# Interface edits in a minibinder against a Variovorax DUF2188 protein

The target was a DUF2188 domain-containing protein from Variovorax.

Target sequence: MDELVEFPHGGWSFLCSAEQLPSGEFQAVVRYRAPPGDDIRTLKIDPHAGGSRAEALERAKAMAMEWAKKRSQ

Starting binder sequence: SKPTARSIIRWLLPRIIEYGEAEGVLSPEVIKELKKMRKSKKSDKEKIEFLRELFKTNPGLPDDFKKELKLAEALQ

Co-folded model of the target and the binder:
């Protein structure tokens, strides 16, 4: 199973991952934990898979940060 | 392990639903059809044909998902 990385940022409880497609490439996925419970919702999925697992995970964190930045406007 | 047509379909259907809901690029009617197809006992060939038509009628879906569908077609 692909690792979910907890990534608190900008007041959000993001869950970032690099998820492997059947073809073997890695896709950045951003989810967040929506209080009051432990509901986890998908926020963004990078439409362009590629690179290593580590590179996809960094893209997921970057996507989460960019989303949080836009929301703070 | 190596992908099969079945494993790709089992991966692809939930991921399209998840993407469509998160990005708002699929109508509620299309999401309902996807959820029904996901739970159905239809054959791999029938599910692949449904997905082919889906990508044809919903061009906003990612090219990487289309790539996975083509792989499933090649493996059946």
């Amino acid at each position: 199973m692909d690792e979910l990385v907890e990534f608190p940022h900008g007041g959000w409880s993001f869950l970032c991952s690099a998820e492997q497609l059947p073809s073997g490439e890695f896709q950045a996925v951003v989810r967040y934990r929506a209080p009051p419970g432990d509901d986890i919702r998908t926020l963004k999925i990078d439409p362009h898979a590629g690179g290593s697992r580590a590179e996809a995970l960094e893209r997921a964190k970057a996507m989460a940060m960019e989303w949080a930045k836009k929301r703070s406007q | 392990s190596k992908p099969t047509a079945r494993s790709i379909i089992r991966w692809l259907l939930p991921r399209i639903i998840e993407y469509g809901e998160a990005e708002g690029v699929l109508s509620p009617e299309v999401i309902k059809e996807l959820k029904k197809m996901r739970k159905s006992k239809k054959s791999d060939k029938e599910k692949i044909e449904f997905l082919r038509e889906l990508f044809k009628t919903n061009p906003g879906l990612p090219d990487d998902f289309k790539k996975e569908l083509k792989l499933a077609e090649a493996l059946q």

All structures and changes in binding described here were computed, and none was measured experimentally.

## E to Y at position 18

Compared with the starting design, the first baseline, E to Y at position 18 was predicted to reduce affinity. In the binder's first helix, E18 had formed a salt bridge with target R31, hydrogen-bonded to T42 and rested against T42 and I45. The variant could not be placed confidently, perhaps because a bulky, neutral ring could not replace the charge pair.

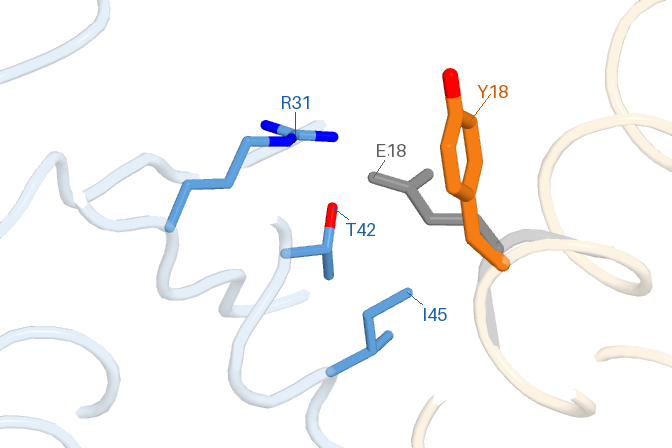
E to Y at position 18, overlaid on the baseline pose, with the old side chain gray, the new one orange and target R31, T42 and I45 blue. These views use one predicted model apiece and draw its polar contacts as dashes; some don't hold up in repeat predictions, and the text doesn't count them.

## E to Y at position 68

E to Y at position 68 was roughly binding-neutral in the model, and the baseline was retained. In the fourth helix, E68 had touched target L21, P22 and S23 and hydrogen-bonded to the serine's backbone and side chain. Tyrosine kept only the P22 contact.

Elsewhere, binder K67 lost its salt bridge to target E25, while binder R15 gained contact with target I45. Binder D64 left the like charge of target E25, met P47 and traded a hydrogen bond to the A49 backbone for one to H48. These gains and losses may have cancelled.

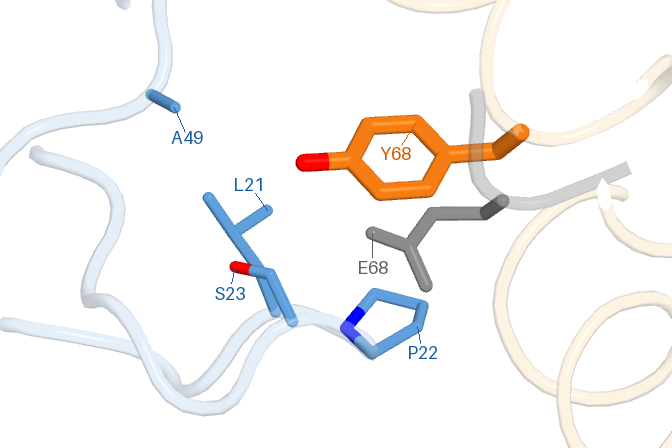
E to Y at position 68, with target L21, P22, S23 and A49.

## P to W at position 3 and P to Y at position 62

With P to W at position 3 and P to Y at position 62, binding was expected to weaken. Both prolines lay in binder loops, P3 grazing target P22 and P62 resting on target P47. No reliable complex emerged. Large aromatics might have altered either loop, but their effects could not be separated.

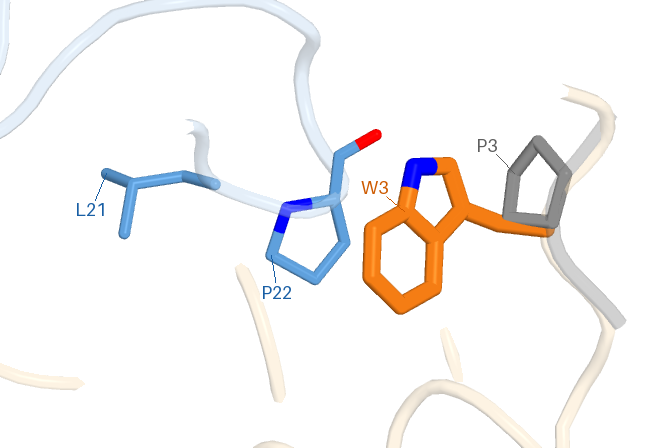
P to W at position 3, with target L21 and P22.

## F to L at position 65 and E to I at position 68

Together, F to L at position 65 and E to I at position 68 were predicted to lower affinity. In the fourth helix, F65 had only brushed target Q27, whereas E68 had engaged target L21, P22 and S23. Isoleucine cannot form side-chain hydrogen bonds, but the variant's placement was uncertain and either edit could have been responsible.

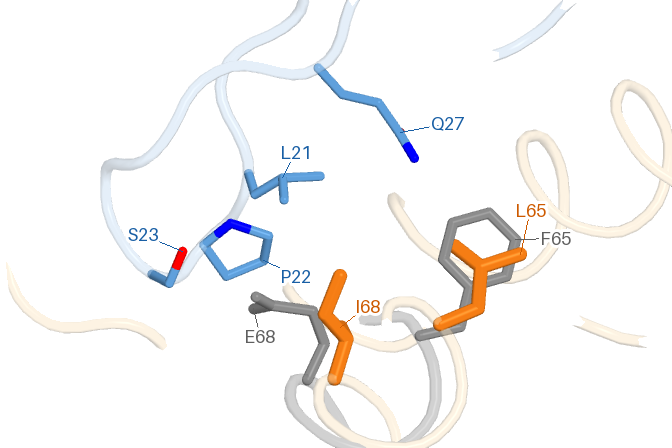
F to L at position 65 and E to I at position 68, with target L21, P22, S23 and Q27.

## E to D at position 18

E to D at position 18 was a predicted loss for binding and left no dependable bound arrangement. Aspartate retained the negative charge on a side chain one methylene shorter. Charge alone therefore seemed insufficient, and glutamate's reach was probably needed to engage target R31 and T42 together.

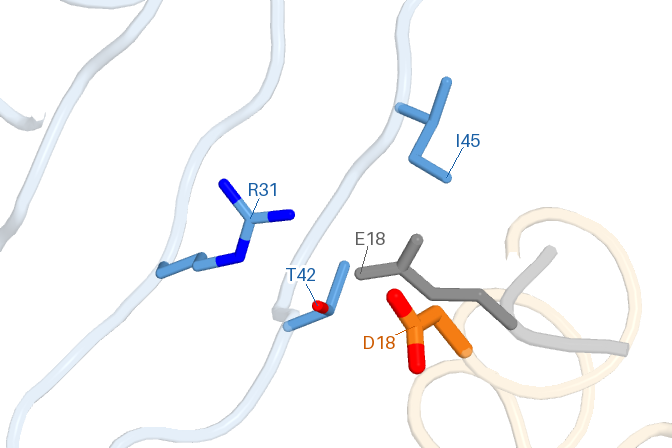
E to D at position 18, with target R31, T42 and I45.

## R to I at position 15

When R to I at position 15 was applied, modelled binding weakened. From the first helix, R15 had made a salt bridge with target E19 and a hydrogen bond to Q27, despite lying near the target's positive R31. A short hydrocarbon side chain could supply neither bond, which may explain why the variant found no well-defined position.

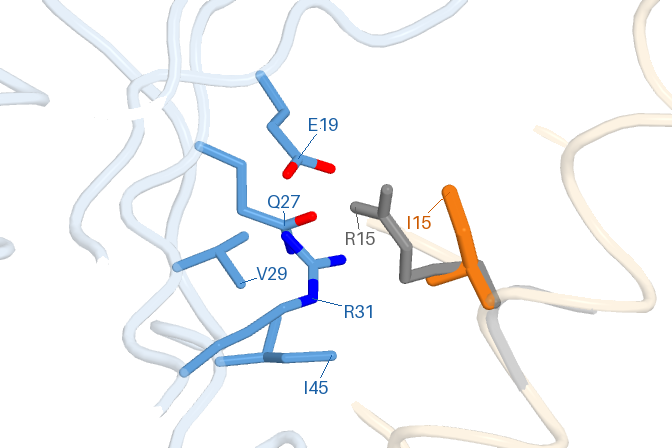
R to I at position 15, overlaid on the baseline pose, with target E19, Q27, V29, R31 and I45.

## E to V at position 18 and L to R at position 71

E to V at position 18 with L to R at position 71 was predicted to reduce affinity, and the complex was left unresolved. Valine lacked the carboxylate that had paired with target R31, while arginine put a charge where L71, in the fourth helix, had leaned on target S23. Neither contribution was isolated.

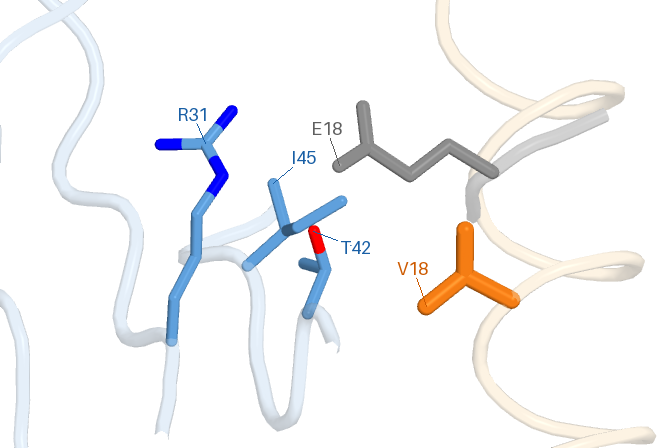
E to V at position 18, with target R31, T42 and I45.

## R to Y at position 15

R to Y at position 15 was a computed loss for binding, without a trustworthy pose. Unlike isoleucine, tyrosine could donate a hydrogen bond, yet it could not form a salt bridge with target E19. Arginine's charge and reach apparently outweighed any repulsion from target R31.

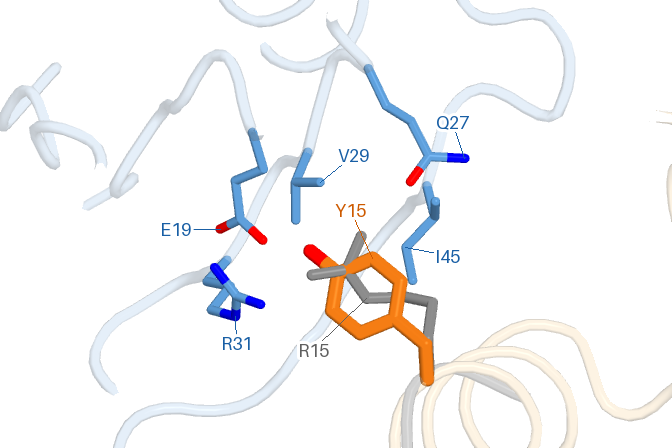
R to Y at position 15, overlaid on the baseline pose, with target E19, Q27, V29, R31 and I45.

## E to Q at position 18 and E to R at position 23

After E to Q at position 18 and E to R at position 23, association was expected to weaken. These first-helix glutamates had formed salt bridges with target R31 and K44, respectively. One charge was neutralized and the other reversed, and either change might have produced the uncertain docking that followed.

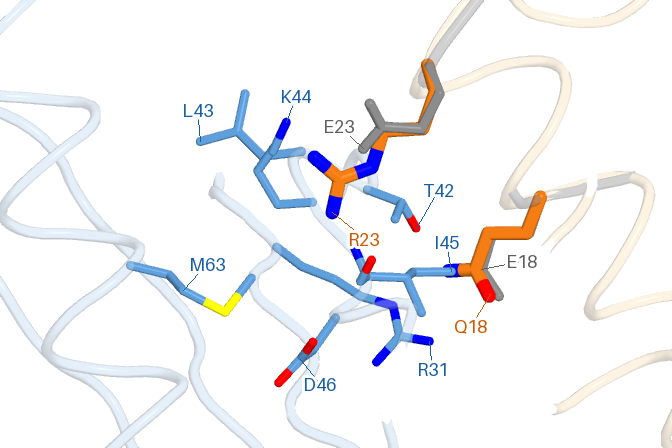
E to Q at position 18 and E to R at position 23, overlaid on the baseline pose, with target residues including R31, T42, K44 and I45.

## E to Q at position 18

Alone, E to Q at position 18 was predicted to reduce affinity, so the starting design remained the baseline. This edit sufficed to leave the binder without a settled placement. Glutamine preserved glutamate's length and could still hydrogen-bond, which pointed to the lost charge opposite target R31 as the likely cause.

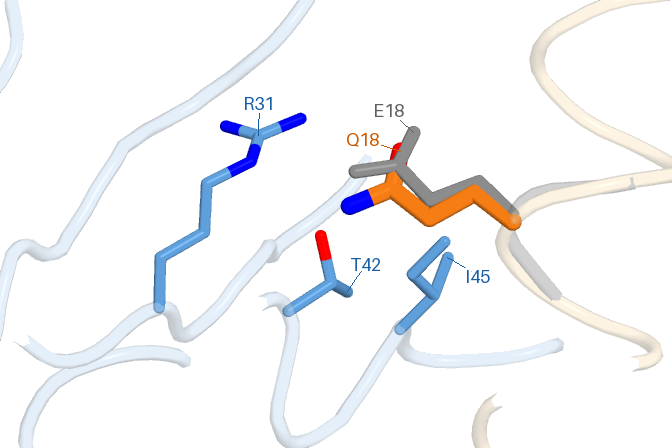
E to Q at position 18, overlaid on the baseline pose, with target R31, T42 and I45.

## I to V at position 9

I to V at position 9 was a large predicted gain for binding, and the variant became the baseline. Neither residue at this first-helix position touched the target consistently, so the contacts did not explain the result. Removing a methyl group may have adjusted the binder's internal packing, although that remained conjecture.

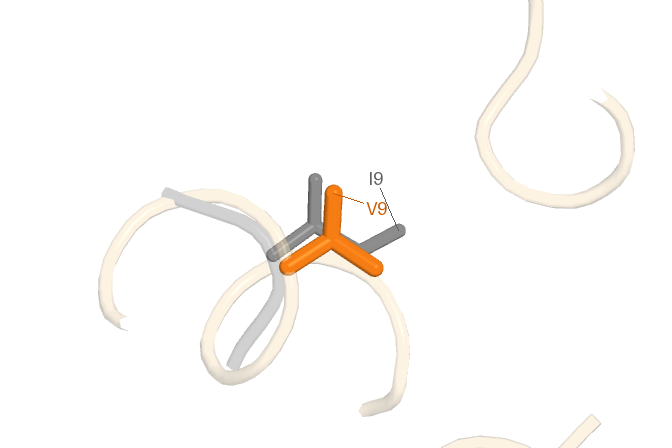
I to V at position 9, with no target residue near enough to be drawn.

## D to Y at position 64

With D to Y at position 64, modelled binding strengthened greatly, and the edit was carried forward alongside V9. In the fourth helix, D64 had touched target H48 and hydrogen-bonded to the A49 backbone, but had sat near the target's negative E25.

Tyrosine lay against target L21, P47, H48 and A49 and formed hydrogen bonds to Q27 and the D46 backbone. The benefit plausibly came from removing a repulsive charge while spanning the target's strand and loop residues with a broad ring anchored by its hydroxyl.

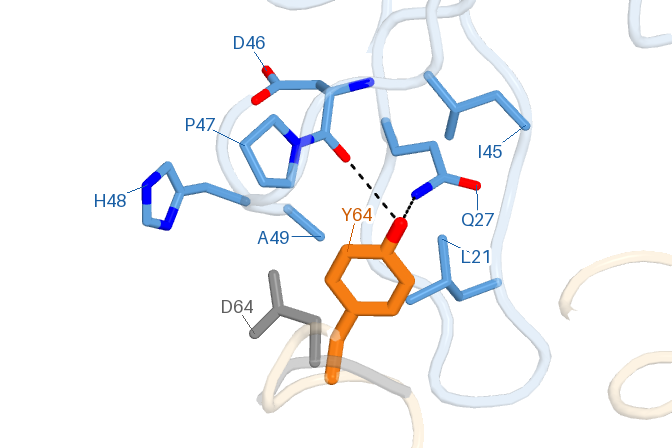
D to Y at position 64, with target residues including L21, Q27, D46, P47, H48 and A49.

## E to Q at position 18 alongside V9 and Y64

Against the updated baseline, E to Q at position 18 was predicted to reduce affinity sharply. Glutamine only skimmed target R31 and I45, and both the salt bridge and the hydrogen bond to T42 disappeared. The binder's V9 and Y64 had apparently not made this charge dispensable.

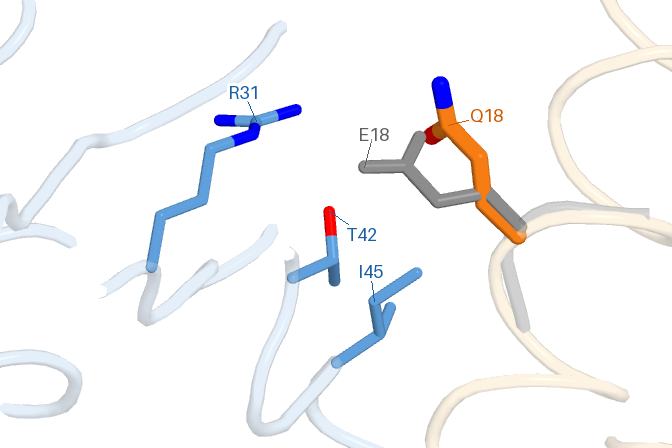
E to Q at position 18, with target R31, T42 and I45.

## E to I at position 68

E to I at position 68 was a computed loss for binding. Isoleucine stayed against target L21 and P22 but gave up all contact with S23, including the hydrogen bonds. Binder L71 also parted from target S23, and binder P3 from target P22. These losses seemed to outweigh the removal of a like charge near target E25. Tyrosine had shed the same hydrogen bonds at little predicted cost in the starting design, possibly because other contacts had compensated.

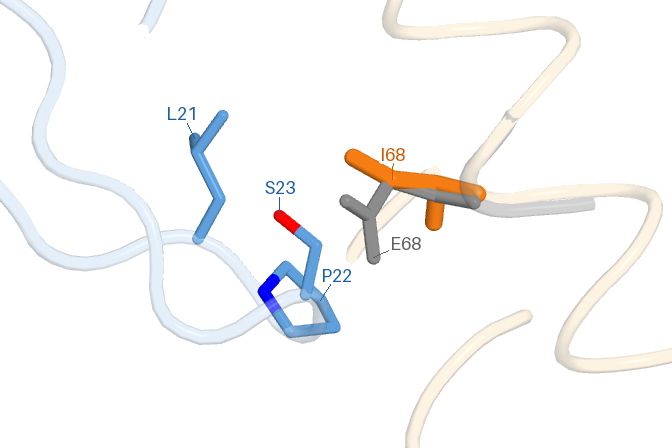
E to I at position 68, with target L21, P22 and S23.

## I to N at position 8 and E to R at position 18

When I to N at position 8 and E to R at position 18 were combined, binding was expected to weaken severely. No credible complex was obtained. Asparagine put a polar group where I8, in the first helix, had rested on target P22, and arginine put a positive charge where glutamate had paired with target R31. Repulsion was plausible, but each edit's share was unknown.

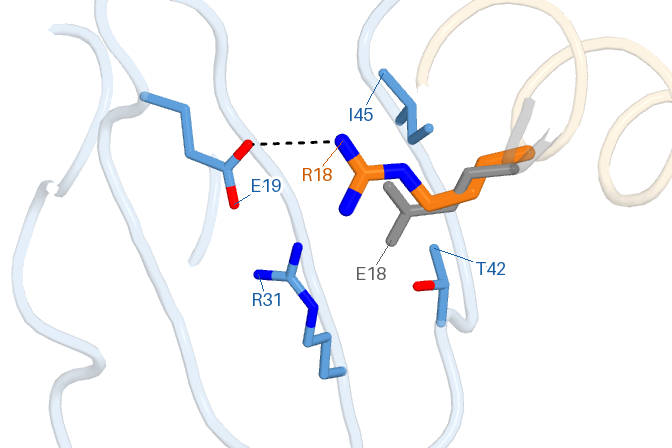
E to R at position 18, with target E19, R31, T42 and I45.

## E to S at position 23 and F to L at position 55

E to S at position 23 with F to L at position 55 was predicted to enhance affinity, and both edits entered the baseline. Binder E23 had lain against target K44 in a salt bridge, whereas serine made no persistent contact. Position 55, in the third helix, had no lasting target contact before or after. The salt bridge thus appeared dispensable, but the contacts did not account for the gain, and neither edit could be credited alone.

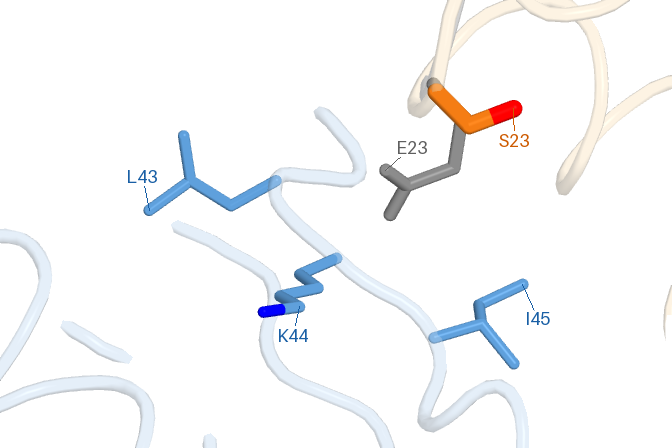
E to S at position 23, with target L43, K44 and I45.

## P to L at position 62 and E to M at position 68

P to L at position 62 with E to M at position 68 was a large predicted loss for binding, leaving the binder's orientation undetermined. Leucine replaced the rigid loop residue beside target P47, and methionine could not reproduce glutamate's hydrogen bonds to target S23. A looser loop, the missing polar contacts or both may have contributed.

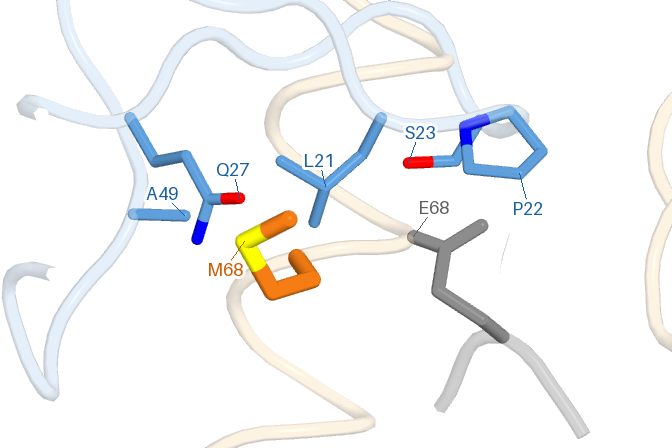
E to M at position 68, overlaid on the baseline pose, with target L21, P22, S23, Q27 and A49.

## E to K at position 18

With E to K at position 18, modelled binding weakened greatly. Lysine held none of glutamate's contacts with target R31, T42 and I45, consistent with repulsion from R31. Binder I8 also left target P22, and binder R15 lost its hydrogen bond to target Q27 and its proximity to R31. New contacts, from binder D63 to target H48 and from binder Y64 to target Q27 and the P47 backbone, suggested a shifted interface but did not compensate.

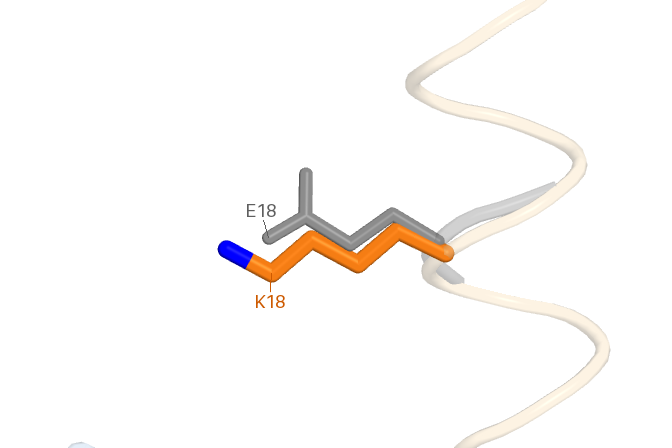
E to K at position 18, with the baseline binder overlaid on the new pose and no target residue near enough to be drawn.

## The highest-ranked design and the target's preferences

The best variant combined I to V at position 9, E to S at position 23, F to L at position 55 and D to Y at position 64. It was predicted to bind far better than the starting design, and its interface was modelled with confidence.

Final binder sequence: SKPTARSIVRWLLPRIIEYGEASGVLSPEVIKELKKMRKSKKSDKEKIEFLRELLKTNPGLPDYFKKELKLAEALQ

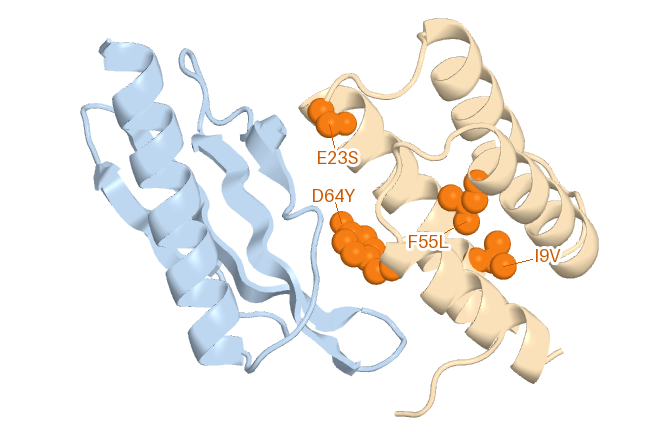
The whole final complex, with the target pale blue, the binder pale orange and side chains that differ from the start as orange spheres.

In the binder's first helix, the predictions favored two long, oppositely charged side chains: E18 against target R31 and T42, and R15 against target E19 and Q27. They disfavored shortening, neutralizing or reversing the charge of E18, and replacing R15 with isoleucine or tyrosine. Around this pair, binder I8 and W11 covered the target's L21–P22 patch, Y19 met target I45 and P47, and A22 met target T42.

In the fourth helix, the predictions favored tyrosine over aspartate at position 64, where it combined packing with hydrogen bonds. E68 suited the target's S23 loop, with tyrosine tolerated and isoleucine disfavored, while binder K67 paired with target E25 and L71 rested on target S23. Binder P3 and P62 seemed best retained, although they were altered only in paired edits. The predictions also favored V9 and the S23–L55 combination in the binder, for reasons that direct contacts did not reveal.